Antibody Fv design against a TDG/mug family DNA glycosylase

A surface that mixes acidic, basic and nonpolar groups is awkward to bind, because a side chain that suits one residue may be poorly matched to its neighbour, and polar groups stripped of water need new partners. This was the problem posed by a patch of loops and helices on the target, a TDG/mug DNA glycosylase family protein from Pseudomonadota.

Target sequence: MPRPTEGHILPDVLRPGLRLVFCGTAAGKRSAAERAYYAHPGNMFWRALFEVGLTPRQLAPTEFLLLPDYGIGLTDLAKRHAGNDNELPQDAFEVPALIAKIERHAPRMLAFTSKHAARALLDRAVNYGLQDNTIAGTQLFVLPSPSGQARGHWSLAPWQALSDSVRRL

Starting Fv: VH: QVQLQQSGAELVKPGASVKLSCKASGYEVEFTAIQWVKQRPGQGLEWIGEIDLIDGDTNYNQKFKGKATLTVDTSSSTAYMQLSSLTSEDSAVYYCANTINSALYWGQGTTLTVSS VL: DVVMTQTPLSLPVSLGDQASISCRSSQSLLINGKLTLLHWYLQKPGQSPKLLIYKVSNRASGVPDRFSGSGSGTDFTLKISRVEAEDLGVYFCSQTGRFPLTFGGGTKLEIK

Folding the sequences together gives this model.
Amino acid sequence: MPRPTEGHILPDVLRPGLRLVFCGTAAGKRSAAERAYYAHPGNMFWRALFEVGLTPRQLAPTEFLLLPDYGIGLTDLAKRHAGNDNELPQDAFEVPALIAKIERHAPRMLAFTSKHAARALLDRAVNYGLQDNTIAGTQLFVLPSPSGQARGHWSLAPWQALSDSVRRL
Amino acid sequence: QVQLQQSGAELVKPGASVKLSCKASGYEVEFTAIQWVKQRPGQGLEWIGEIDLIDGDTNYNQKFKGKATLTVDTSSSTAYMQLSSLTSEDSAVYYCANTINSALYWGQGTTLTVSS
Amino acid sequence: DVVMTQTPLSLPVSLGDQASISCRSSQSLLINGKLTLLHWYLQKPGQSPKLLIYKVSNRASGVPDRFSGSGSGTDFTLKISRVEAEDLGVYFCSQTGRFPLTFGGGTKLEIK
């Protein structure tokens, strides 16, 4: 049985050879309380996965451990803090640990669920979509956040582009 | 391919504020962020910051924090830059740009003149 | 901040000459052993900058093959094999590999 890492808000969902791993900044407060990724009712993550065909149905947040059955994993940059991006301490992001996880598990694609998450690694101007650089052969992709944009500012198009790119792997 | 159309030249008095616009259109416009760059004669090009067209997230050059405020109207894909407390040092051409292959593709520029 | 230094500041040439412009960065622009986000632009009088070369050596669409870029690490060069009148203007290098984005001071290409 995998042991939970002490002090982590949510467990990583990783194993060797996944097609796709998502990486956000940190668990939101609802997600920390429910101990499930992207748990806030306004979060578009689970709906987006279904709508772009990455999962065969819309999974509930509490079903996040089923994602490896579809070749998908989950992690965050800040494993030990919860909250919105503006609530996190400046040293919350564990970038060297992320790099080590990706090198160890070698997913085909790492998708950041926001530009803020991507900037922790890529510290440069980026567009949504596939990026020029890799981590040890793992391709990088940047997505618009599913959490802060549940109102009228949501766009599915970059999530569809992710699904299309993953299918070509 | 994104096309950028910037607002017209501005003549303003010191101490005022001005709001410049950059309308983005074209294929995959929602994938890009808008970069803002200042060009003064003899001072070269200076990056001011960027704004995401989907969610309005900003990243500023520290030098321009407090001087420039970036906003977006996501429904029209129009980015705005407000410059406050204008001085003669703010007289410049201001460009918006997007990136392709990480390189900049520039709008036509907006000339701002701050004069008494 | 990454400082970009261009030389020369002014480059007088005759039509048909080769021109060479240098750009040096204060730190290496190499990312993960493979990627270098160094670009070249031409700004003609009264116009916005236009992309010539991206990622060191790739010509942008519509740019004549007389333009070439080379270099690595901290030292980069733009060459024009035979200068034409339409090539006159100010050339800028730029890096976009880390924030803040930075630009060289410019090189004015002008006819003797």

The structures and effects on binding came from a prediction model, so they are plausible guesses rather than measurements. Numbering runs sequentially along each chain and follows no antibody scheme. Binder residues are marked heavy or light, and all others belong to the target. Each variant was compared with the baseline, the best design up to that point.

The first variant, light L35K in CDR-L1, reduced predicted binding. The leucine had rested against target D132, whereas the lysine only grazed L121, L122 and D123. Some contacts formed elsewhere, but two main-chain hydrogen bonds disappeared, from heavy F31 to Y128 and from light F99 to D123, and their loss probably outweighed the gains.

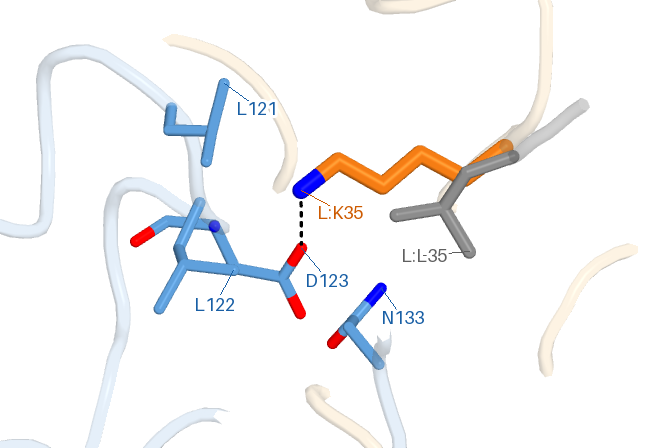
Light L35K near target L121, L122, D123 and N133, with the old binder laid onto the new pose, the old side chain gray, the new one orange and the target's residues blue. Here and below, any dashes link polar atoms that lie close in one sampled model; the discussion ignores those that don't recur across predictions.

Heavy F31Y in CDR-H1 also lowered predicted binding. The phenylalanine had packed against Y128, A157, P158 and A161, while the tyrosine kept only P158 and lost the main-chain bond to Y128. This largely nonpolar patch may have had no good place for the added hydroxyl.

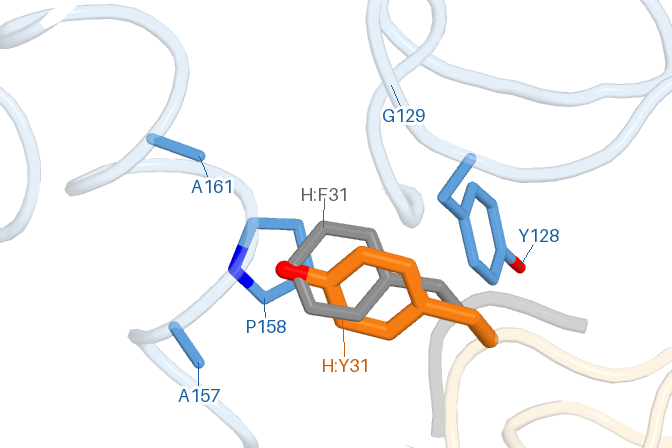
Heavy F31Y with target Y128, A157, P158 and A161.

With heavy D52S in CDR-H2, predicted binding was essentially unchanged, and the starting design remained the baseline. Serine replaced the salt bridge to K115 with a hydrogen bond and still touched Y128, though without bonding to it. Heavy D57 formed its own salt bridge to K115, which may have compensated for the missing charge.

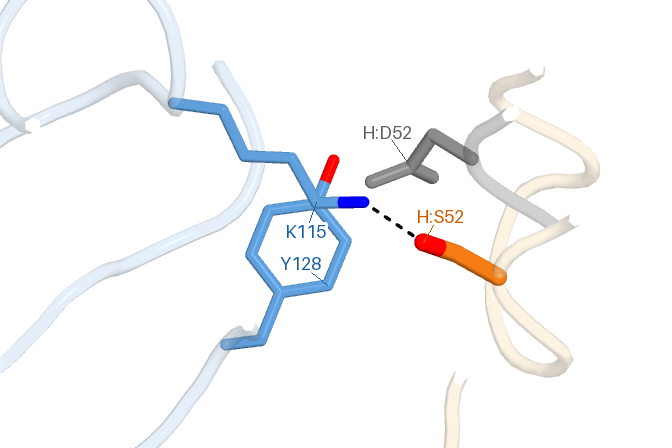
Heavy D52S beside target K115 and Y128.

Combining heavy F31S with light L35K improved predicted binding, and both changes entered the baseline. The serine gave up the ring's packing and the bond to Y128, and merely brushed N127, while the lysine lay against D132. Nearby, heavy V29 reached P158, and heavy E30 and T32 gained backbone hydrogen bonds to N127. Since the lysine alone had been unfavorable, the serine made the difference in this pairing, perhaps by letting CDR-H1 settle around N127.

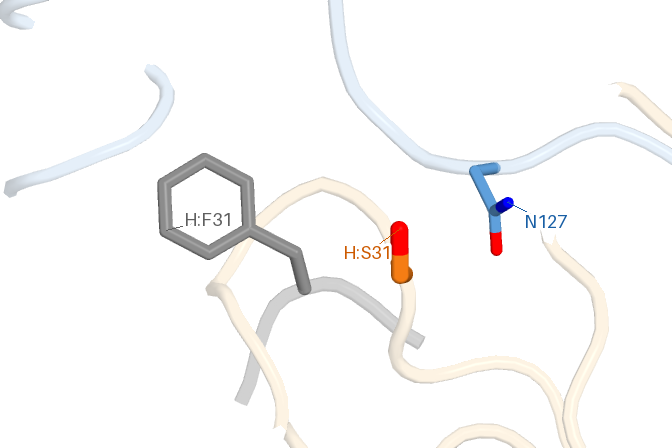
Heavy F31S and target N127, with the old binder laid onto the new pose.

Heavy D55G together with light L37I greatly reduced predicted binding. The CDR-H2 aspartate had touched and hydrogen-bonded to Y128, and the CDR-L1 leucine had leaned on R124. The variant could not be placed reliably on the target, so neither its new contacts nor each change's share of the loss could be established.

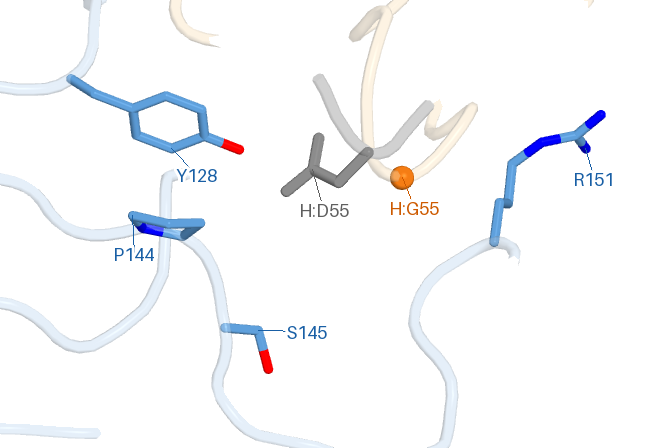
Heavy D55G with target Y128, P144, S145 and R151.

Predicted binding fell with light T96W in CDR-L3. The threonine had skimmed R124 and A125, and the tryptophan made fuller contact with A125. However, heavy T32 and A33 lost their backbone bonds to N127, suggesting that making room for the large ring disturbed the other chain's fit.

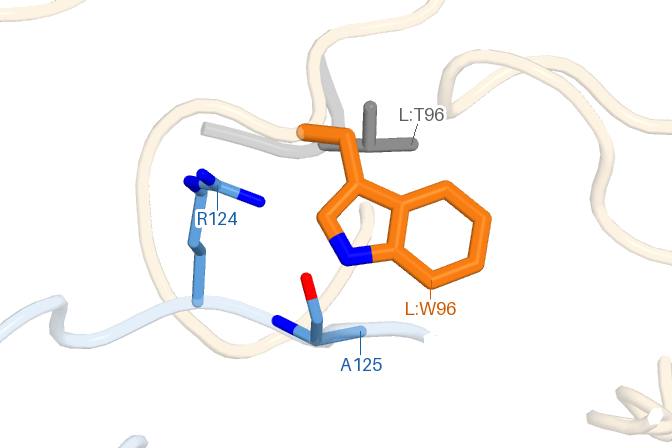
Light T96W next to target R124 and A125.

A variant carrying heavy A33D and heavy E50Y showed sharply reduced predicted binding. In the baseline, the alanine's backbone had bonded to N127 and the glutamate had formed a salt bridge with R119. Removing that charge pair or crowding N127 could have been costly, but there was no dependable model of the complex to distinguish these explanations.

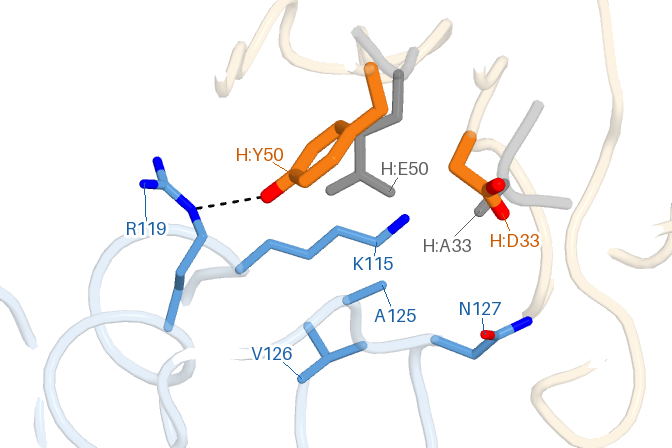
Heavy A33D and E50Y among target K115, R119, A125, V126 and N127.

Heavy S31N reduced predicted binding severely and left the binder's placement uncertain. The serine had hardly touched N127, so its direct contacts did not explain the result. A very small residue here may have been needed for the neighbouring backbone to approach the target.

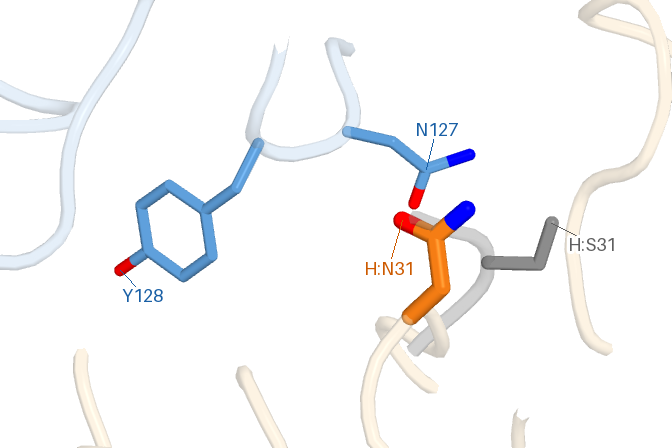
Heavy S31N near target N127 and Y128, with the variant laid onto the earlier design's pose.

Light R98K in CDR-L3 improved predicted binding and was carried forward. The arginine had made only glancing contact with D123 and R124, whereas the lysine formed a salt bridge with D123. Both residues are positive, so the benefit probably came from geometry, with the compact amine reaching the carboxylate more easily than the broad guanidinium group.

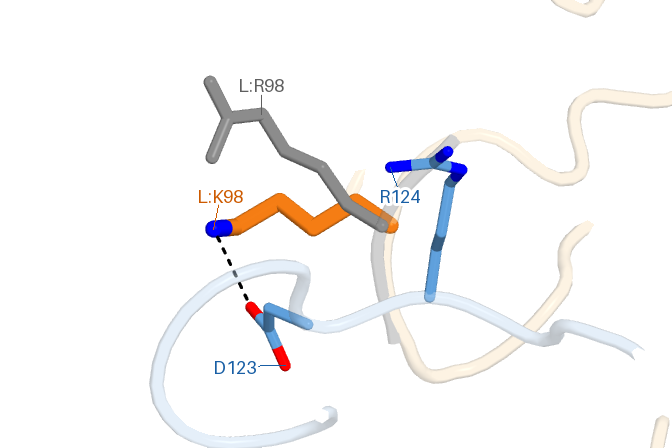
Light R98K with target D123 and R124.

Pairing heavy S31E with heavy D52Y caused a large reduction in predicted binding. The serine had sat at the edge of N127, and the aspartate had touched Y128 and paired with the charge of K115. No trustworthy arrangement emerged for the variant. Both changes added bulk and altered charge, and either could have been responsible.

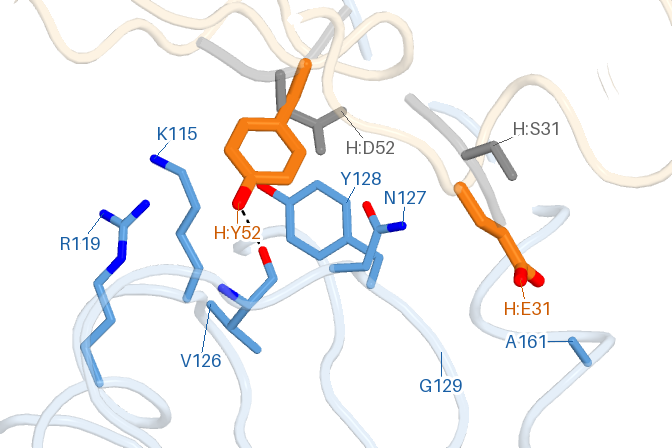
Heavy D52Y and S31E with target K115, R119, N127 and Y128.

Heavy I54W in CDR-H2 left predicted binding much reduced. Where isoleucine had contacted only Y128, tryptophan also reached P144, H153, S155 and P158 and made a backbone hydrogen bond with H153. Yet heavy E30, T32 and A33 all lost their backbone bonds to N127. The wider packing apparently could not make up for loosening CDR-H1.

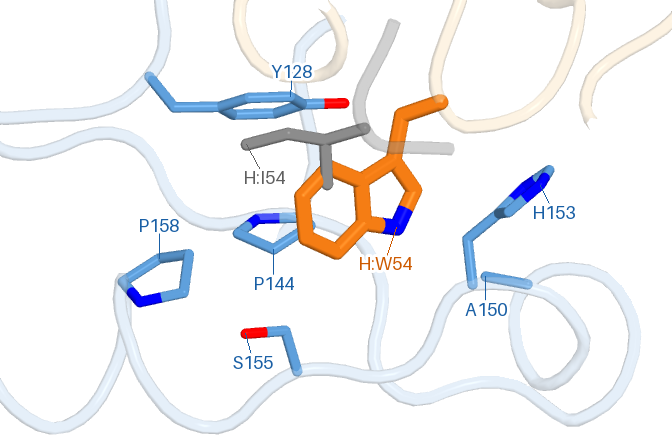
Heavy I54W amid target Y128, P144, H153, S155 and P158.

Predicted binding improved with light N32S in CDR-L1, which joined the baseline. The asparagine had scarcely met N133 and T134, but the serine hydrogen-bonded to N133 and to the backbone of T134. Adjacent light I31 also gained packing against D132 and N133, consistent with a shorter polar side chain allowing the two loops to close together.

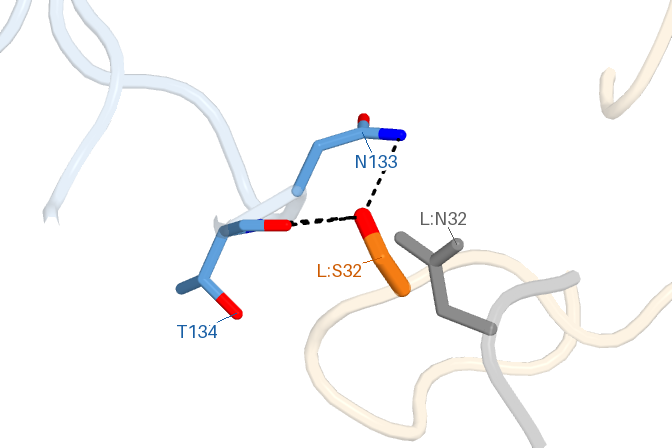
Light N32S beside target N133 and T134.

Heavy S102N in CDR-H3, made along with light K35R, strongly reduced predicted binding. The asparagine, like the serine, made only faint contacts around R124 and D132. The arginine added a salt bridge to D132, but light I31 lost its packing on D132 and N133. That loss may have contributed, although the contacts did not fully account for so large a drop or show which change caused it.

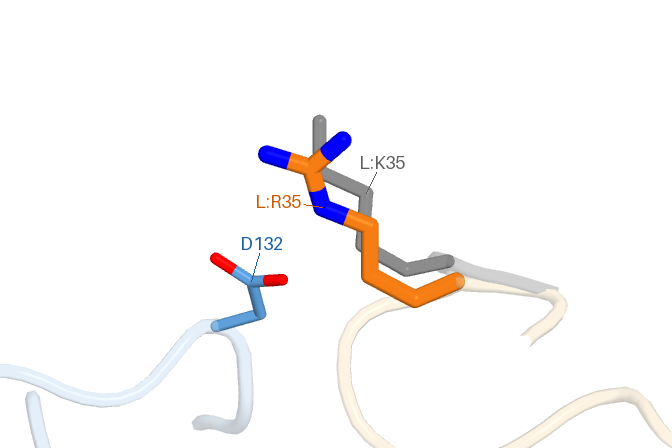
Light K35R and target D132.

Reversing a CDR-H2 charge with heavy D57R cut predicted binding steeply. The aspartate had lain against K115 and formed a salt bridge with R119. The arginine instead engaged D85 and H116, while heavy V29 lost P158, heavy E30 lost N127 and heavy D52 lost Y128. Repulsion from the two basic target residues plausibly shifted the binder.

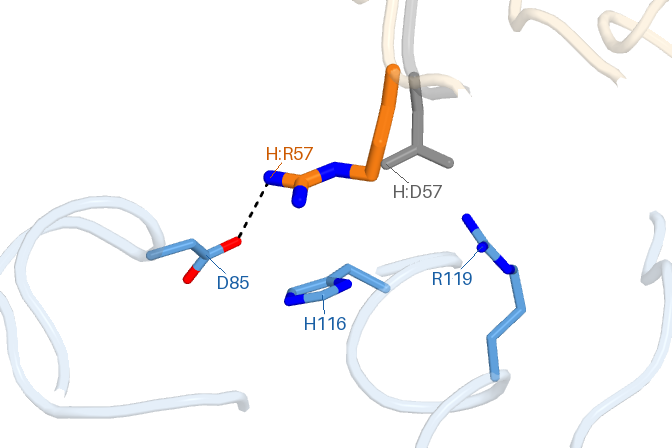
Heavy D57R with target D85, H116 and R119, the old binder laid onto the new pose.

After heavy D55V, predicted binding was far lower than in the baseline. Valine could not reproduce the aspartate's hydrogen bond to Y128 and only brushed that residue and P144, while heavy D57 lost contact with K115. A new bond from heavy D52 to Y128 was evidently an inadequate substitute.

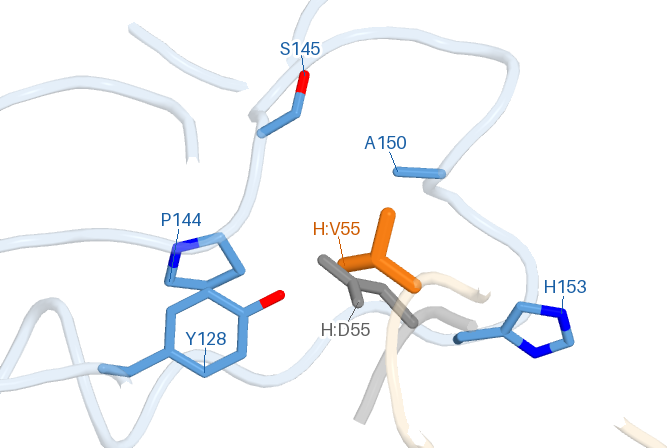
Heavy D55V near target Y128, P144, S145, A150 and H153.

Heavy D55H likewise reduced predicted binding by a wide margin. Although histidine can form hydrogen bonds, it made only marginal contact with Y128, S145 and A150. Heavy I54 also came away from Y128, and heavy D57 from K115. Taken with the valine and the glycine-containing pair, this suggested that the position called for aspartate's short, charged hydrogen-bond acceptor.

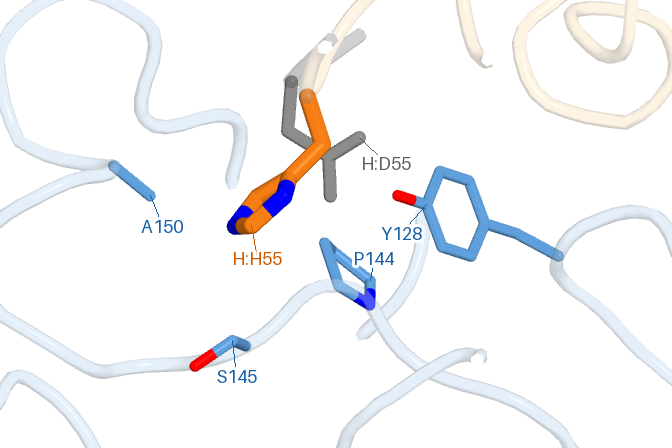
Heavy D55H near target Y128, P144, S145 and A150.

Heavy A33L plus heavy D52A reduced predicted binding. The leucine packed against V126 and N127, but the backbone bonds to N127 from this position and from heavy E30 and T32 were lost. The new alanine also gave up the salt bridge to K115. The earlier tolerance of serine at heavy 52 pointed toward the leucine as the cause, though neither change was tested alone.

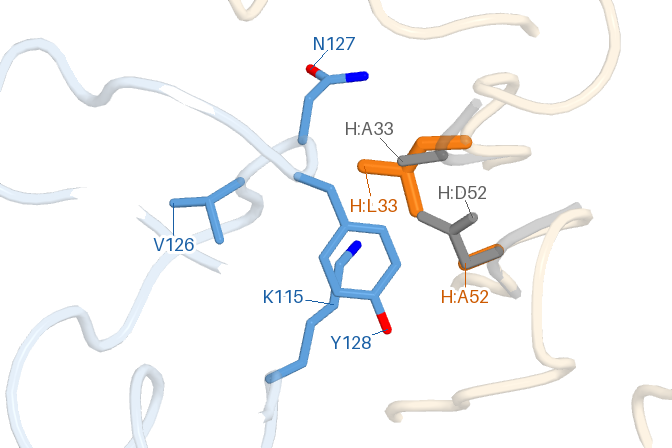
Heavy A33L and D52A with target K115, V126, N127 and Y128.

The best design overall carried heavy F31S and light N32S, L35K and R98K. Its predicted binding was greatly improved over the start, and its interface was modelled with confidence.

Final Fv: VH: QVQLQQSGAELVKPGASVKLSCKASGYEVESTAIQWVKQRPGQGLEWIGEIDLIDGDTNYNQKFKGKATLTVDTSSSTAYMQLSSLTSEDSAVYYCANTINSALYWGQGTTLTVSS VL: DVVMTQTPLSLPVSLGDQASISCRSSQSLLISGKKTLLHWYLQKPGQSPKLLIYKVSNRASGVPDRFSGSGSGTDFTLKISRVEAEDLGVYFCSQTGKFPLTFGGGTKLEIK

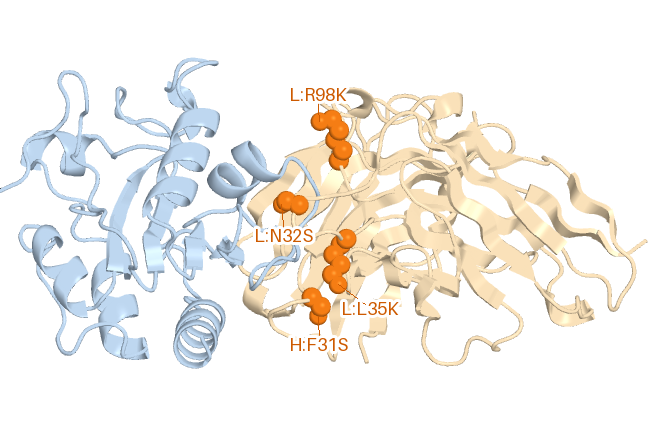
The whole final complex, with the target pale blue, the binder pale orange and the side chains that differ from the start as orange spheres.

On the heavy chain, the predictions favored backbone hydrogen bonds to target N127 from heavy E30, T32, A33 and T99, with a small serine at heavy 31 and heavy V29 covering A157 and P158. They also favored an acidic CDR-H2, in which heavy E50, D52 and D57 faced K115 and R119, heavy D55 bonded to Y128, and a medium-sized hydrophobic residue at heavy 54 lay against the same ring. Of these acids, only heavy D52 was seen to tolerate replacement, by serine in the starting design.

On the light chain, the predictions favored lysine at light 98 for D123, a short hydroxyl side chain at light 32 for N133 and T134, and lysines at light 35 and 55 beside D132. Light I31, L37 and F99 supplied hydrophobic packing around R124, and light F99 added a main-chain bond to D123. The changes to avoid were replacing heavy D55, placing a positive charge at heavy 57, and adding bulk at heavy 31, heavy 54, light 96 or, less certainly, heavy 33. Extra packing never improved predicted binding when it came at the expense of the CDR-H1 backbone bonds to N127.